User: The target is a DUF4160 domain-containing protein from Pseudomonadota: MGTVLRIGGWRIMIYTNDHRPAHVHAVSPDGRAKILLNCPGGPIVAQEARGIDAPTLRHLMVAVDEHLQTLCQAWRTQHGDF

The starting binder is an antibody Fv: VH: QVQLQESGPGLVKPSETLSLTCTVSGFSVTDVNVHWVRQAPGKGLEWLGVIESEGRTNYNTPFTSRLTISVDTSKNQFSLKLSSVTAADTAVYYCARFRAADGSHWGQGTLVTVSS VL: EIVLTQSPDFQSVTPKEKVTITCRASQSVLADLHWYQQKPDQSPKLLIKHVDYLESGIPSRFSGSGSGTDFTLTINSLEAEDAATYYCQQTQSIQLTFGQGTKLEIK

The two are predicted to dock like this:
Amino acid sequence: MGTVLRIGGWRIMIYTNDHRPAHVHAVSPDGRAKILLNCPGGPIVAQEARGIDAPTLRHLMVAVDEHLQTLCQAWRTQHGDF
Amino acid sequence: QVQLQESGPGLVKPSETLSLTCTVSGFSVTDVNVHWVRQAPGKGLEWLGVIESEGRTNYNTPFTSRLTISVDTSKNQFSLKLSSVTAADTAVYYCARFRAADGSHWGQGTLVTVSS
Amino acid sequence: EIVLTQSPDFQSVTPKEKVTITCRASQSVLADLHWYQQKPDQSPKLLIKHVDYLESGIPSRFSGSGSGTDFTLTINSLEAEDAATYYCQQTQSIQLTFGQGTKLEIK
């Protein structure tokens, strides 16, 4: 599985060789974040953040959370359980 | 509309087991993570634990020997059992769903008094 | 365990004034810091998510700021209905924690 959705300049990705707990990678040319989904109901958690300033991370978290249902379904499709 | 409602006895004797249920509506119990939080009279909020939709639990460390959180999908209910209670366990008990995108949803809370 | 320490524990304030409440985490919580309001005999209500995003329906006089370990809830032009206890919450750790609470009273 590759890009599941885009939030501005960030690609939200689920990798084929990832495993539980359910998470996504937010990727841009300059930075990366790993966001735990806690599917199905959250709350989402910023586990790692590199090359992303605090205001951008906060906006990203809110936007990712708005798509939580879609992301959890994409994870289940790729990996089976959360 | 997502709603959570706690129920259970208001009075429990010391050394007995406190047993509460949380009835959910507006969603399936398999689609949420449910947290339990308590608040002693005049005190702050204390997180007790969470159950994930697939049945996995995580408990606040001091409670790991006494706390059991479970789900019954046929009844659309979550349960909390706290064994060997003392007066220190007197509190309002809440079940809650923490989903920041559409807000947190808390039950109304139920007071449990531990007294002889 | 991530300990959240709020300041002050209690504040008596005049309507229309600005109020500032702080929350300090014992280690970085990144963007996983949220604020709740609890009025007497009610369940807590989410005010601000992920540091600075207002929950739907929350008045714009509430705002949040901070990063890492130091966070602030601000009420610009306090209203009488804002008399309540306020809690910060971190979700960075699986062991969720709340701050000890800040009680606001209106003079």

Where does it sit?

Model: The heavy chain (HC) meets the target loop around N38 to P43 and the helical residues D65 and L68. The light chain (LC) covers the target strand at V45 and A46 and the helical surface at R58, M61 and V62.

All structures and binding effects here are computed, not measured, and may be mistaken. Numbering is sequential along each chain, and residues without an HC or LC label are the target's.

User: What happens with HC V32Q and HC R56D?

Model: HC V32, in CDR-H1, grazes P40 and G41. HC R56, in CDR-H2, lies against R20 and forms a salt bridge with D81. Predicted binding is much weaker, with no reliable pose. Reversing the charge beside D81 may turn attraction into repulsion, though the glutamine could also contribute. The starting design remains the current lead.

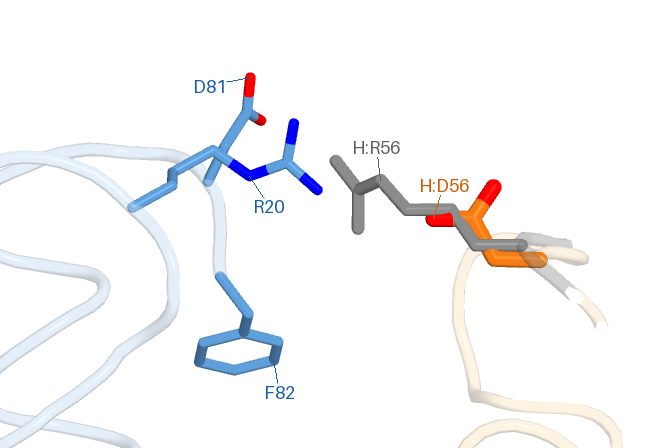
HC R56D near target R20, D81 and F82, with the old side chain gray, the new one orange and target residues blue. Dashes in these pictures mark polar contacts in a single prediction; the text counts only contacts that most of the models share.

User: How about HC V32A, HC E54G and LC Q95P?

Model: HC V32 borders the target loop, HC E54 sits near the like-charged D81, and LC Q95 has no stable contact. Predicted binding is about the same, so the swaps are not kept. Alanine still brushes P40 and glycine removes the charge conflict, but HC R99 loses its hydrogen bond to the D65 backbone. These effects may offset each other.

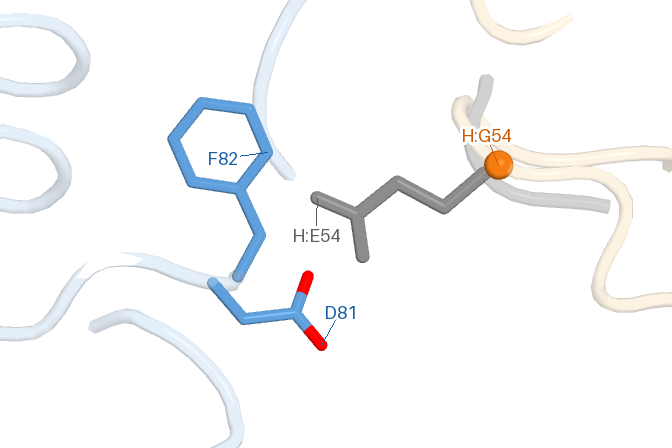
HC E54G with target D81 and F82.

User: And HC E54D with LC D32N and LC T91S?

Model: HC E54 neighbors D81. LC D32 rests on V45 and A46 and hydrogen-bonds to the A46 backbone, while LC T91 lies against P43. This variant is expected to be a much weaker binder. It has no dependable pose to show which of these conservative changes matters.

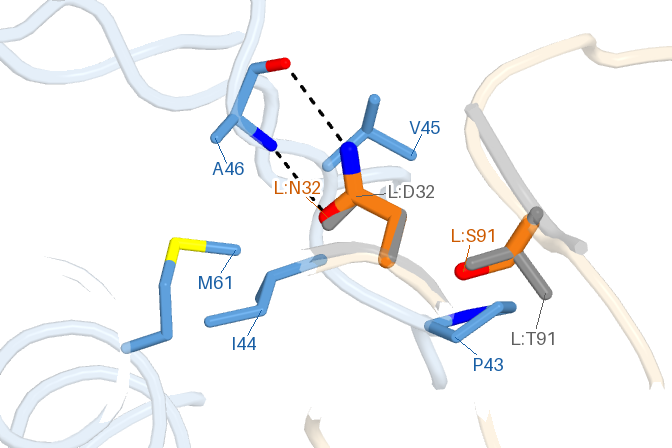
LC D32N and LC T91S with target P43, I44, V45, A46 and M61.

User: What do HC R99Q and LC D52Y do?

Model: HC R99, in CDR-H3, pairs with D65, hydrogen-bonds to its backbone and touches L68. LC D52, in CDR-L2, pairs with R58. Replacing them is computed to be strongly unfavorable, and the placement becomes uncertain. Losing both salt bridges to neutral side chains is the likely reason.

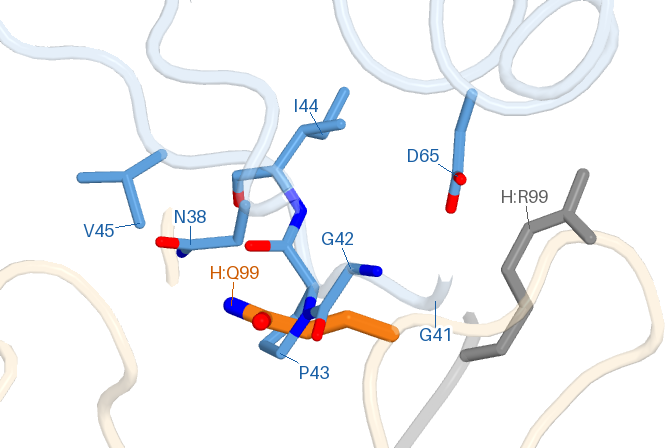
HC R99Q overlaid on the earlier design's pose, with target N38, G41 to V45, and D65.

User: What about HC T30S and HC E52Y?

Model: HC T30 skims P40, and HC E52 has no consistent partner. The variant is expected to be a stronger binder and becomes the current lead. Serine still skims P40, tyrosine just reaches N38, and HC E54 no longer sits close to D81. A less acidic CDR-H2 may suit this surface, but neither swap is isolated.

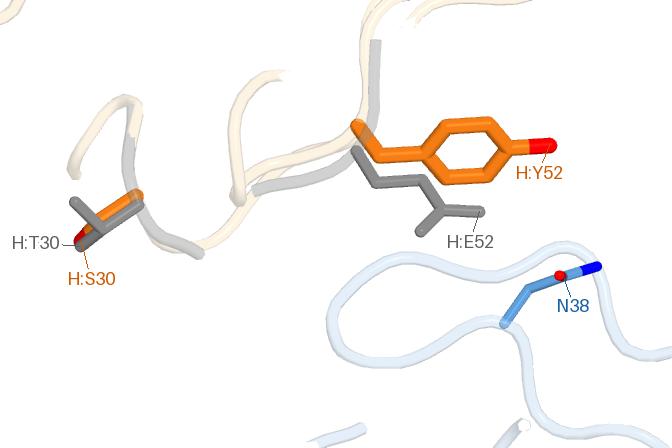
HC E52Y and HC T30S with target N38.

User: How do HC R99Y and LC L30K compare with that?

Model: HC R99 holds D65, and LC L30 leans on A46. Predicted binding is far weaker, without a well-defined pose. Tyrosine cannot form the salt bridge, and lysine brings charge to a nonpolar contact, so either could be responsible.

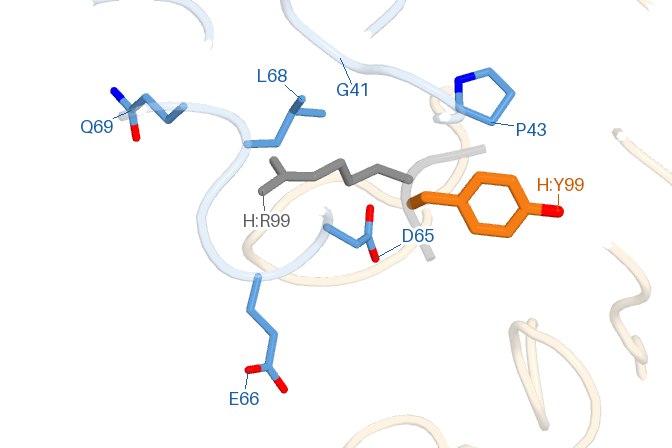
HC R99Y with target D65, E66, L68 and Q69.

User: And HC D31W with LC A31N?

Model: HC D31 lightly contacts P40 and G41, while LC A31 fits against L57 and R58. The pair is computed to be highly unfavorable, and no trustworthy pose emerges. Both replacements are larger, so crowding is plausible.

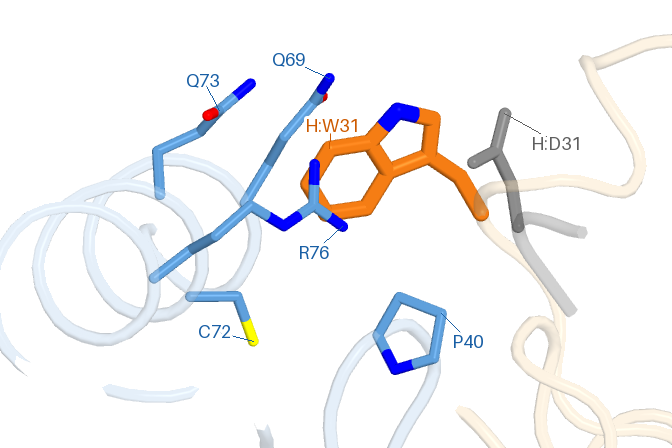
HC D31W with target P40, Q69, C72, Q73 and R76.

User: What comes of HC S53E and LC L30I?

Model: HC S53 rests on P40, and LC L30 on A46. This is expected to be a much weaker binder. Both new residues keep those partners, but LC A31 loses R58 and LC H50 loses V62. The added acid or isoleucine's branching near the backbone may disturb how the light chain sits.

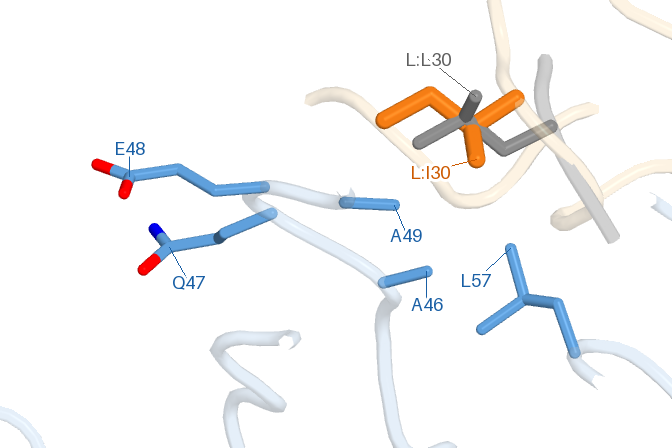
LC L30I with target A46, Q47, E48, A49 and L57.

User: What about HC S53G and HC E54D?

Model: HC S53 contacts P40, while HC E54 now has no steady partner. Predicted binding is stronger, making this the current lead. Glycine brushes P40, and aspartate brushes P40 and F82. HC N33 gains packing against G41, and HC R56 gains a hydrogen bond to the C39 backbone. The smaller residues may let CDR-H2 settle against the target loop. HC E54D is thus tolerated here, which suggests its light-chain companions caused the earlier loss.

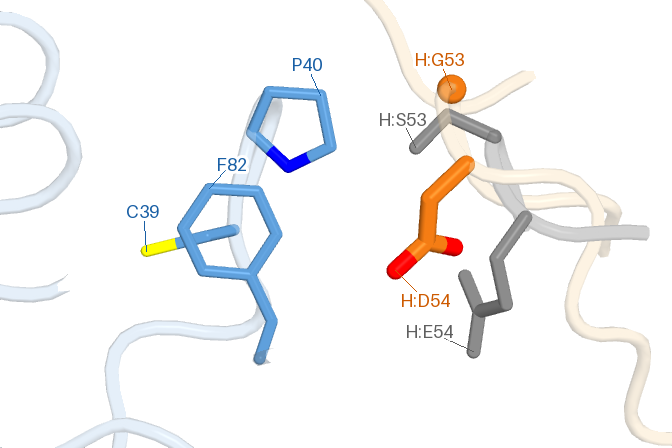
HC S53G and HC E54D with target C39, P40 and F82.

User: How do HC Y52N, HC A101Y and LC L30H fare?

Model: In the current lead, HC Y52 lies against N38 and LC L30 against A46. HC A101 sits on D65 and E66, its backbone hydrogen-bonded to D65. The combination is computed to be very unfavorable, leaving the pose unresolved. Tyrosine may not fit where alanine approaches the helix so closely, though the other swaps also alter contact residues.

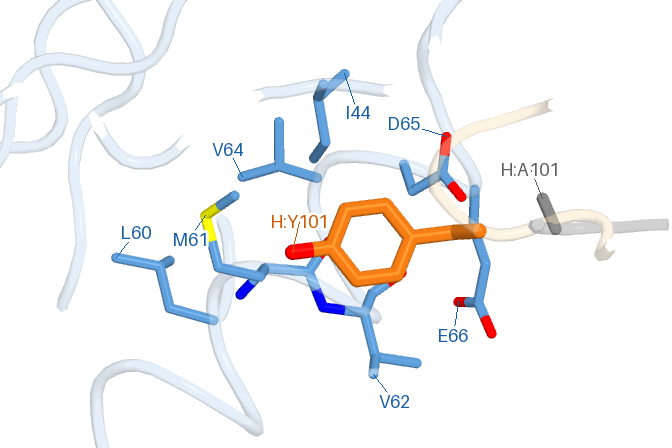
HC A101Y overlaid on the earlier design's pose, with target I44, M61, V62, D65 and E66.

User: And LC A31D with LC H50W?

Model: LC A31 touches L57 and R58, and LC H50 touches M61 and V62. Predicted binding is weaker. Aspartate gains a salt bridge with R58 but gives up L57, while tryptophan spreads over I44, M61, V62 and D65. These contacts do not readily explain the decline; stripping water from the aspartate may be a hidden cost.

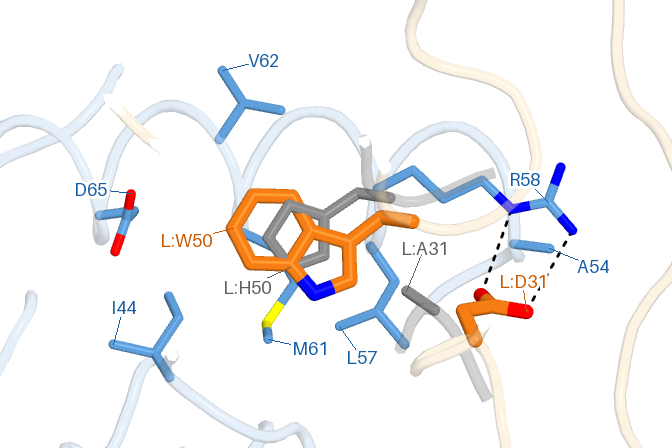
LC H50W and LC A31D with target I44, L57, R58, M61, V62 and D65.

User: What do HC D31I and LC T91Y do?

Model: HC D31 grazes P40 and G41, and LC T91, in CDR-L3, abuts P43. The variant is expected to be a far weaker binder and cannot be placed reliably. A ring may be too large beside P43, although the isoleucine's effect cannot be separated out.

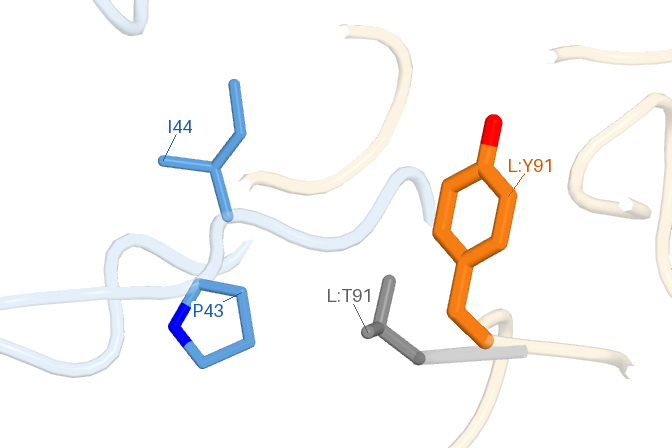
LC T91Y with target P43 and I44.

User: How about LC D32W and LC T91M?

Model: LC D32 contacts the strand at V45 and A46, and LC T91 contacts P43. Predicted binding is much weaker. Methionine keeps P43, while tryptophan reaches I44, V45 and M61 without the A46 hydrogen bond. LC A31 loses L57 and R58, LC H50 loses M61, and HC D102 approaches the like-charged D65. The added bulk probably displaces neighboring contacts.

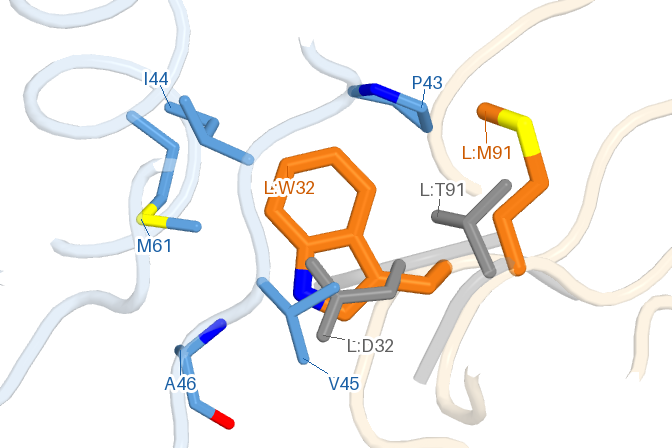
LC D32W and LC T91M with target P43, I44, V45, A46 and M61.

User: And HC N33H with LC D32Y?

Model: HC N33 hydrogen-bonds to the backbone of N38 and G42 and rests on G41. LC D32 bonds to the A46 backbone. These swaps are computed to be strongly unfavorable, with no clear pose. Histidine may not reproduce asparagine's bonding geometry, and another aromatic beside the strand may again cause crowding.

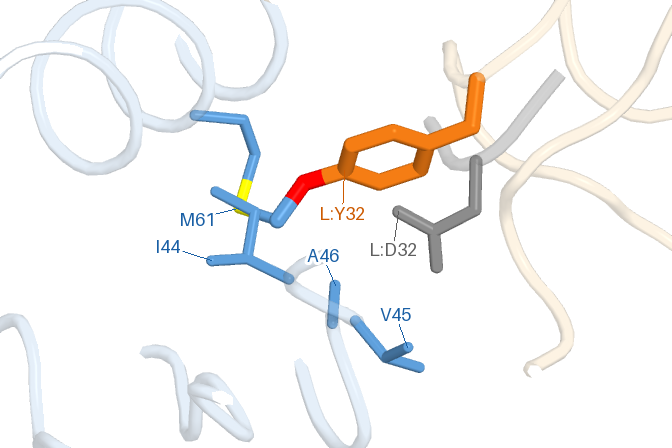
LC D32Y with target I44, V45, A46 and M61.

User: What happens with HC S30L, LC H50R and LC V51W?

Model: HC S30 skims P40, LC H50 covers M61 and V62, and LC V51 meets R58. This is expected to be a weaker binder. Leucine still only skims P40, arginine keeps just M61, and tryptophan adds A54. LC A31 loses R58, and LC D32 loses its packing on A46. Enlarging CDR-L2 may push its neighbors away from the target.

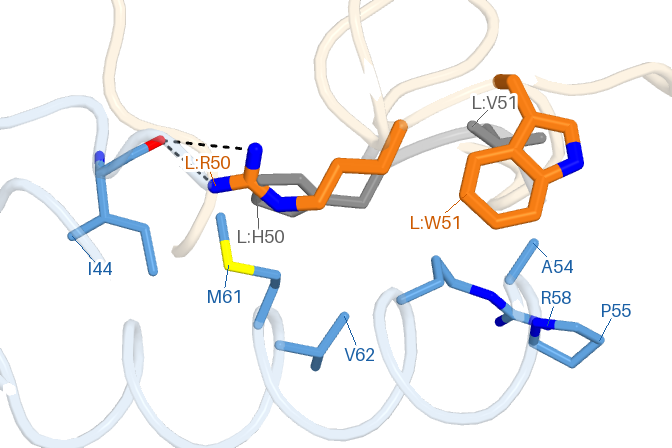
LC H50R and LC V51W with target A54, R58, M61 and V62.

User: What about HC Y52L and HC A100T?

Model: HC Y52 rests on N38, while HC A100 only just reaches D65. Predicted binding is essentially unchanged, and the current lead stays. Leucine merely brushes C39, whereas threonine hydrogen-bonds to D65 through both backbone and side chain. A gain at the helix may balance a loss at the loop.

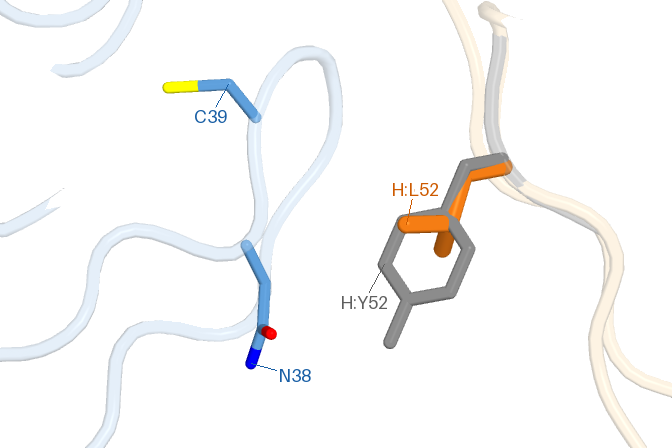
HC Y52L with target N38 and C39.

User: How do HC R99E and HC A100N fare?

Model: HC R99 forms the salt bridge with D65, which HC A100 grazes. Predicted binding is far weaker, and the pose is uncertain. Glutamate probably repels D65. Every variant replacing this arginine fares badly, though each carries another swap too.

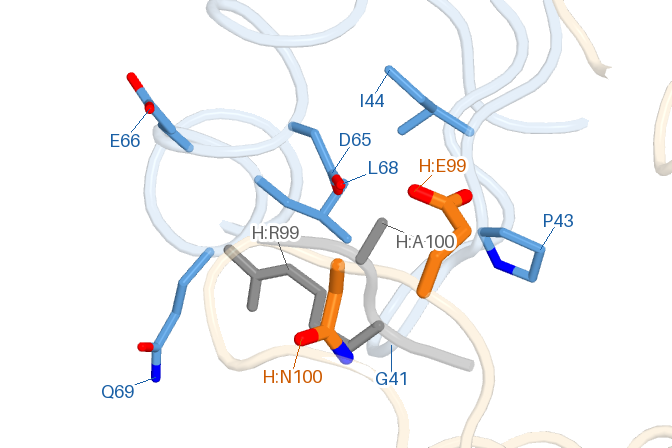
HC R99E and HC A100N with target I44, D65, E66, L68 and Q69.

User: And HC V32A, HC A100Y and LC D32S?

Model: HC V32 lightly contacts P40 and G41, HC A100 grazes D65, and LC D32 holds V45 and A46. The variant is expected to be a much stronger binder and becomes the current lead.

The pose shifts, and HC Y100 lies across I44, M61, V62 and D65. HC A32 still skims the loop, and LC S32 only brushes V45. HC D31 gains a hydrogen bond to Q69, and HC N33 gains one to the G41 backbone. Meanwhile HC Y52 leaves N38, HC R99 leaves L68, and LC L30 leaves A46.

Tyrosine plausibly covers a largely hydrophobic patch, with the smaller serine allowing the shift. HC V32A also appears in an earlier neutral variant, but no swap can take sole credit.

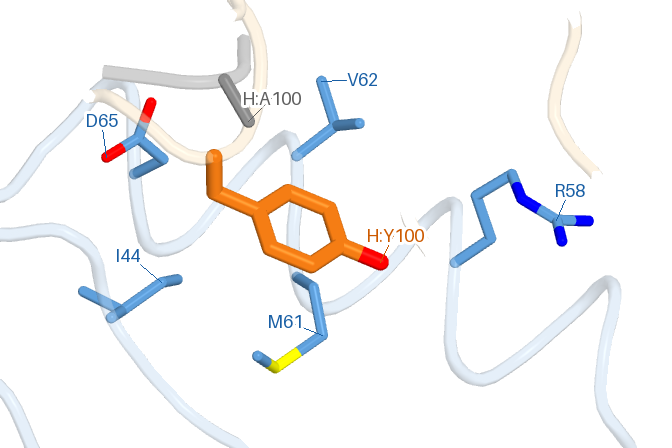
HC A100Y with target I44, R58, M61, V62 and D65, the earlier binder overlaid on the variant's pose.

User: Which design is best overall?

Model: That variant, whose predicted binding is far stronger than the starting design's: VH: QVQLQESGPGLVKPSETLSLTCTVSGFSVSDANVHWVRQAPGKGLEWLGVIYGDGRTNYNTPFTSRLTISVDTSKNQFSLKLSSVTAADTAVYYCARFRYADGSHWGQGTLVTVSS VL: EIVLTQSPDFQSVTPKEKVTITCRASQSVLASLHWYQQKPDQSPKLLIKHVDYLESGIPSRFSGSGSGTDFTLTINSLEAEDAATYYCQQTQSIQLTFGQGTKLEIK

It carries HC T30S, HC V32A, HC E52Y, HC S53G, HC E54D, HC A100Y and LC D32S, and its interface is modelled with confidence.

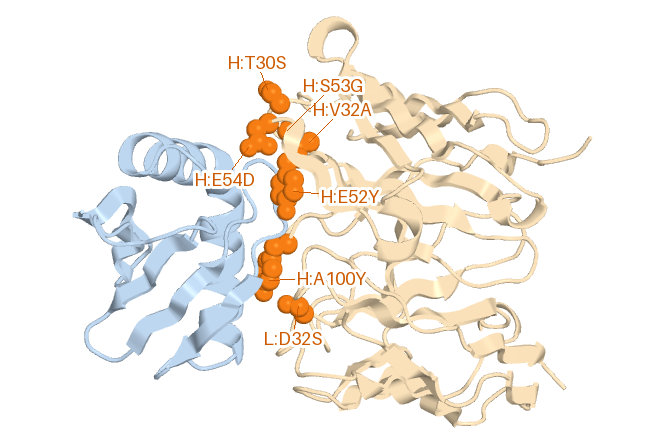
The whole final complex, with the target pale blue, the binder pale orange and side chains that differ from the start as orange spheres.

User: What does this target want from a binder?

Model: The predictions favor an aromatic, HC Y100, over the patch of I44, M61 and V62, flanked by complementary charges: HC R99 for D65 and LC D52 for R58. The small HC A101 brings its backbone to D65, HC D31 bonds to Q69, and LC Y53 lies against R58.

At the target loop, they favor a compact amide, HC N33, for backbone hydrogen bonds, supported by HC R56 at C39. The rings of HC Y52 and HC F98 cover P40 and P43, and HC positions 53 and 54 appear to prefer small residues. Along the strand, LC Q92 and LC L30 meet V45 and Q47, and serine suffices at LC position 32.

The predictions disfavor variants that remove the salt bridges to D65 and R58, replace HC N33, or add bulk at HC position 101 or LC positions 31, 32, 50 and 91, even when a larger residue touches more of the target. Because the swaps come in groups, these preferences remain inferences.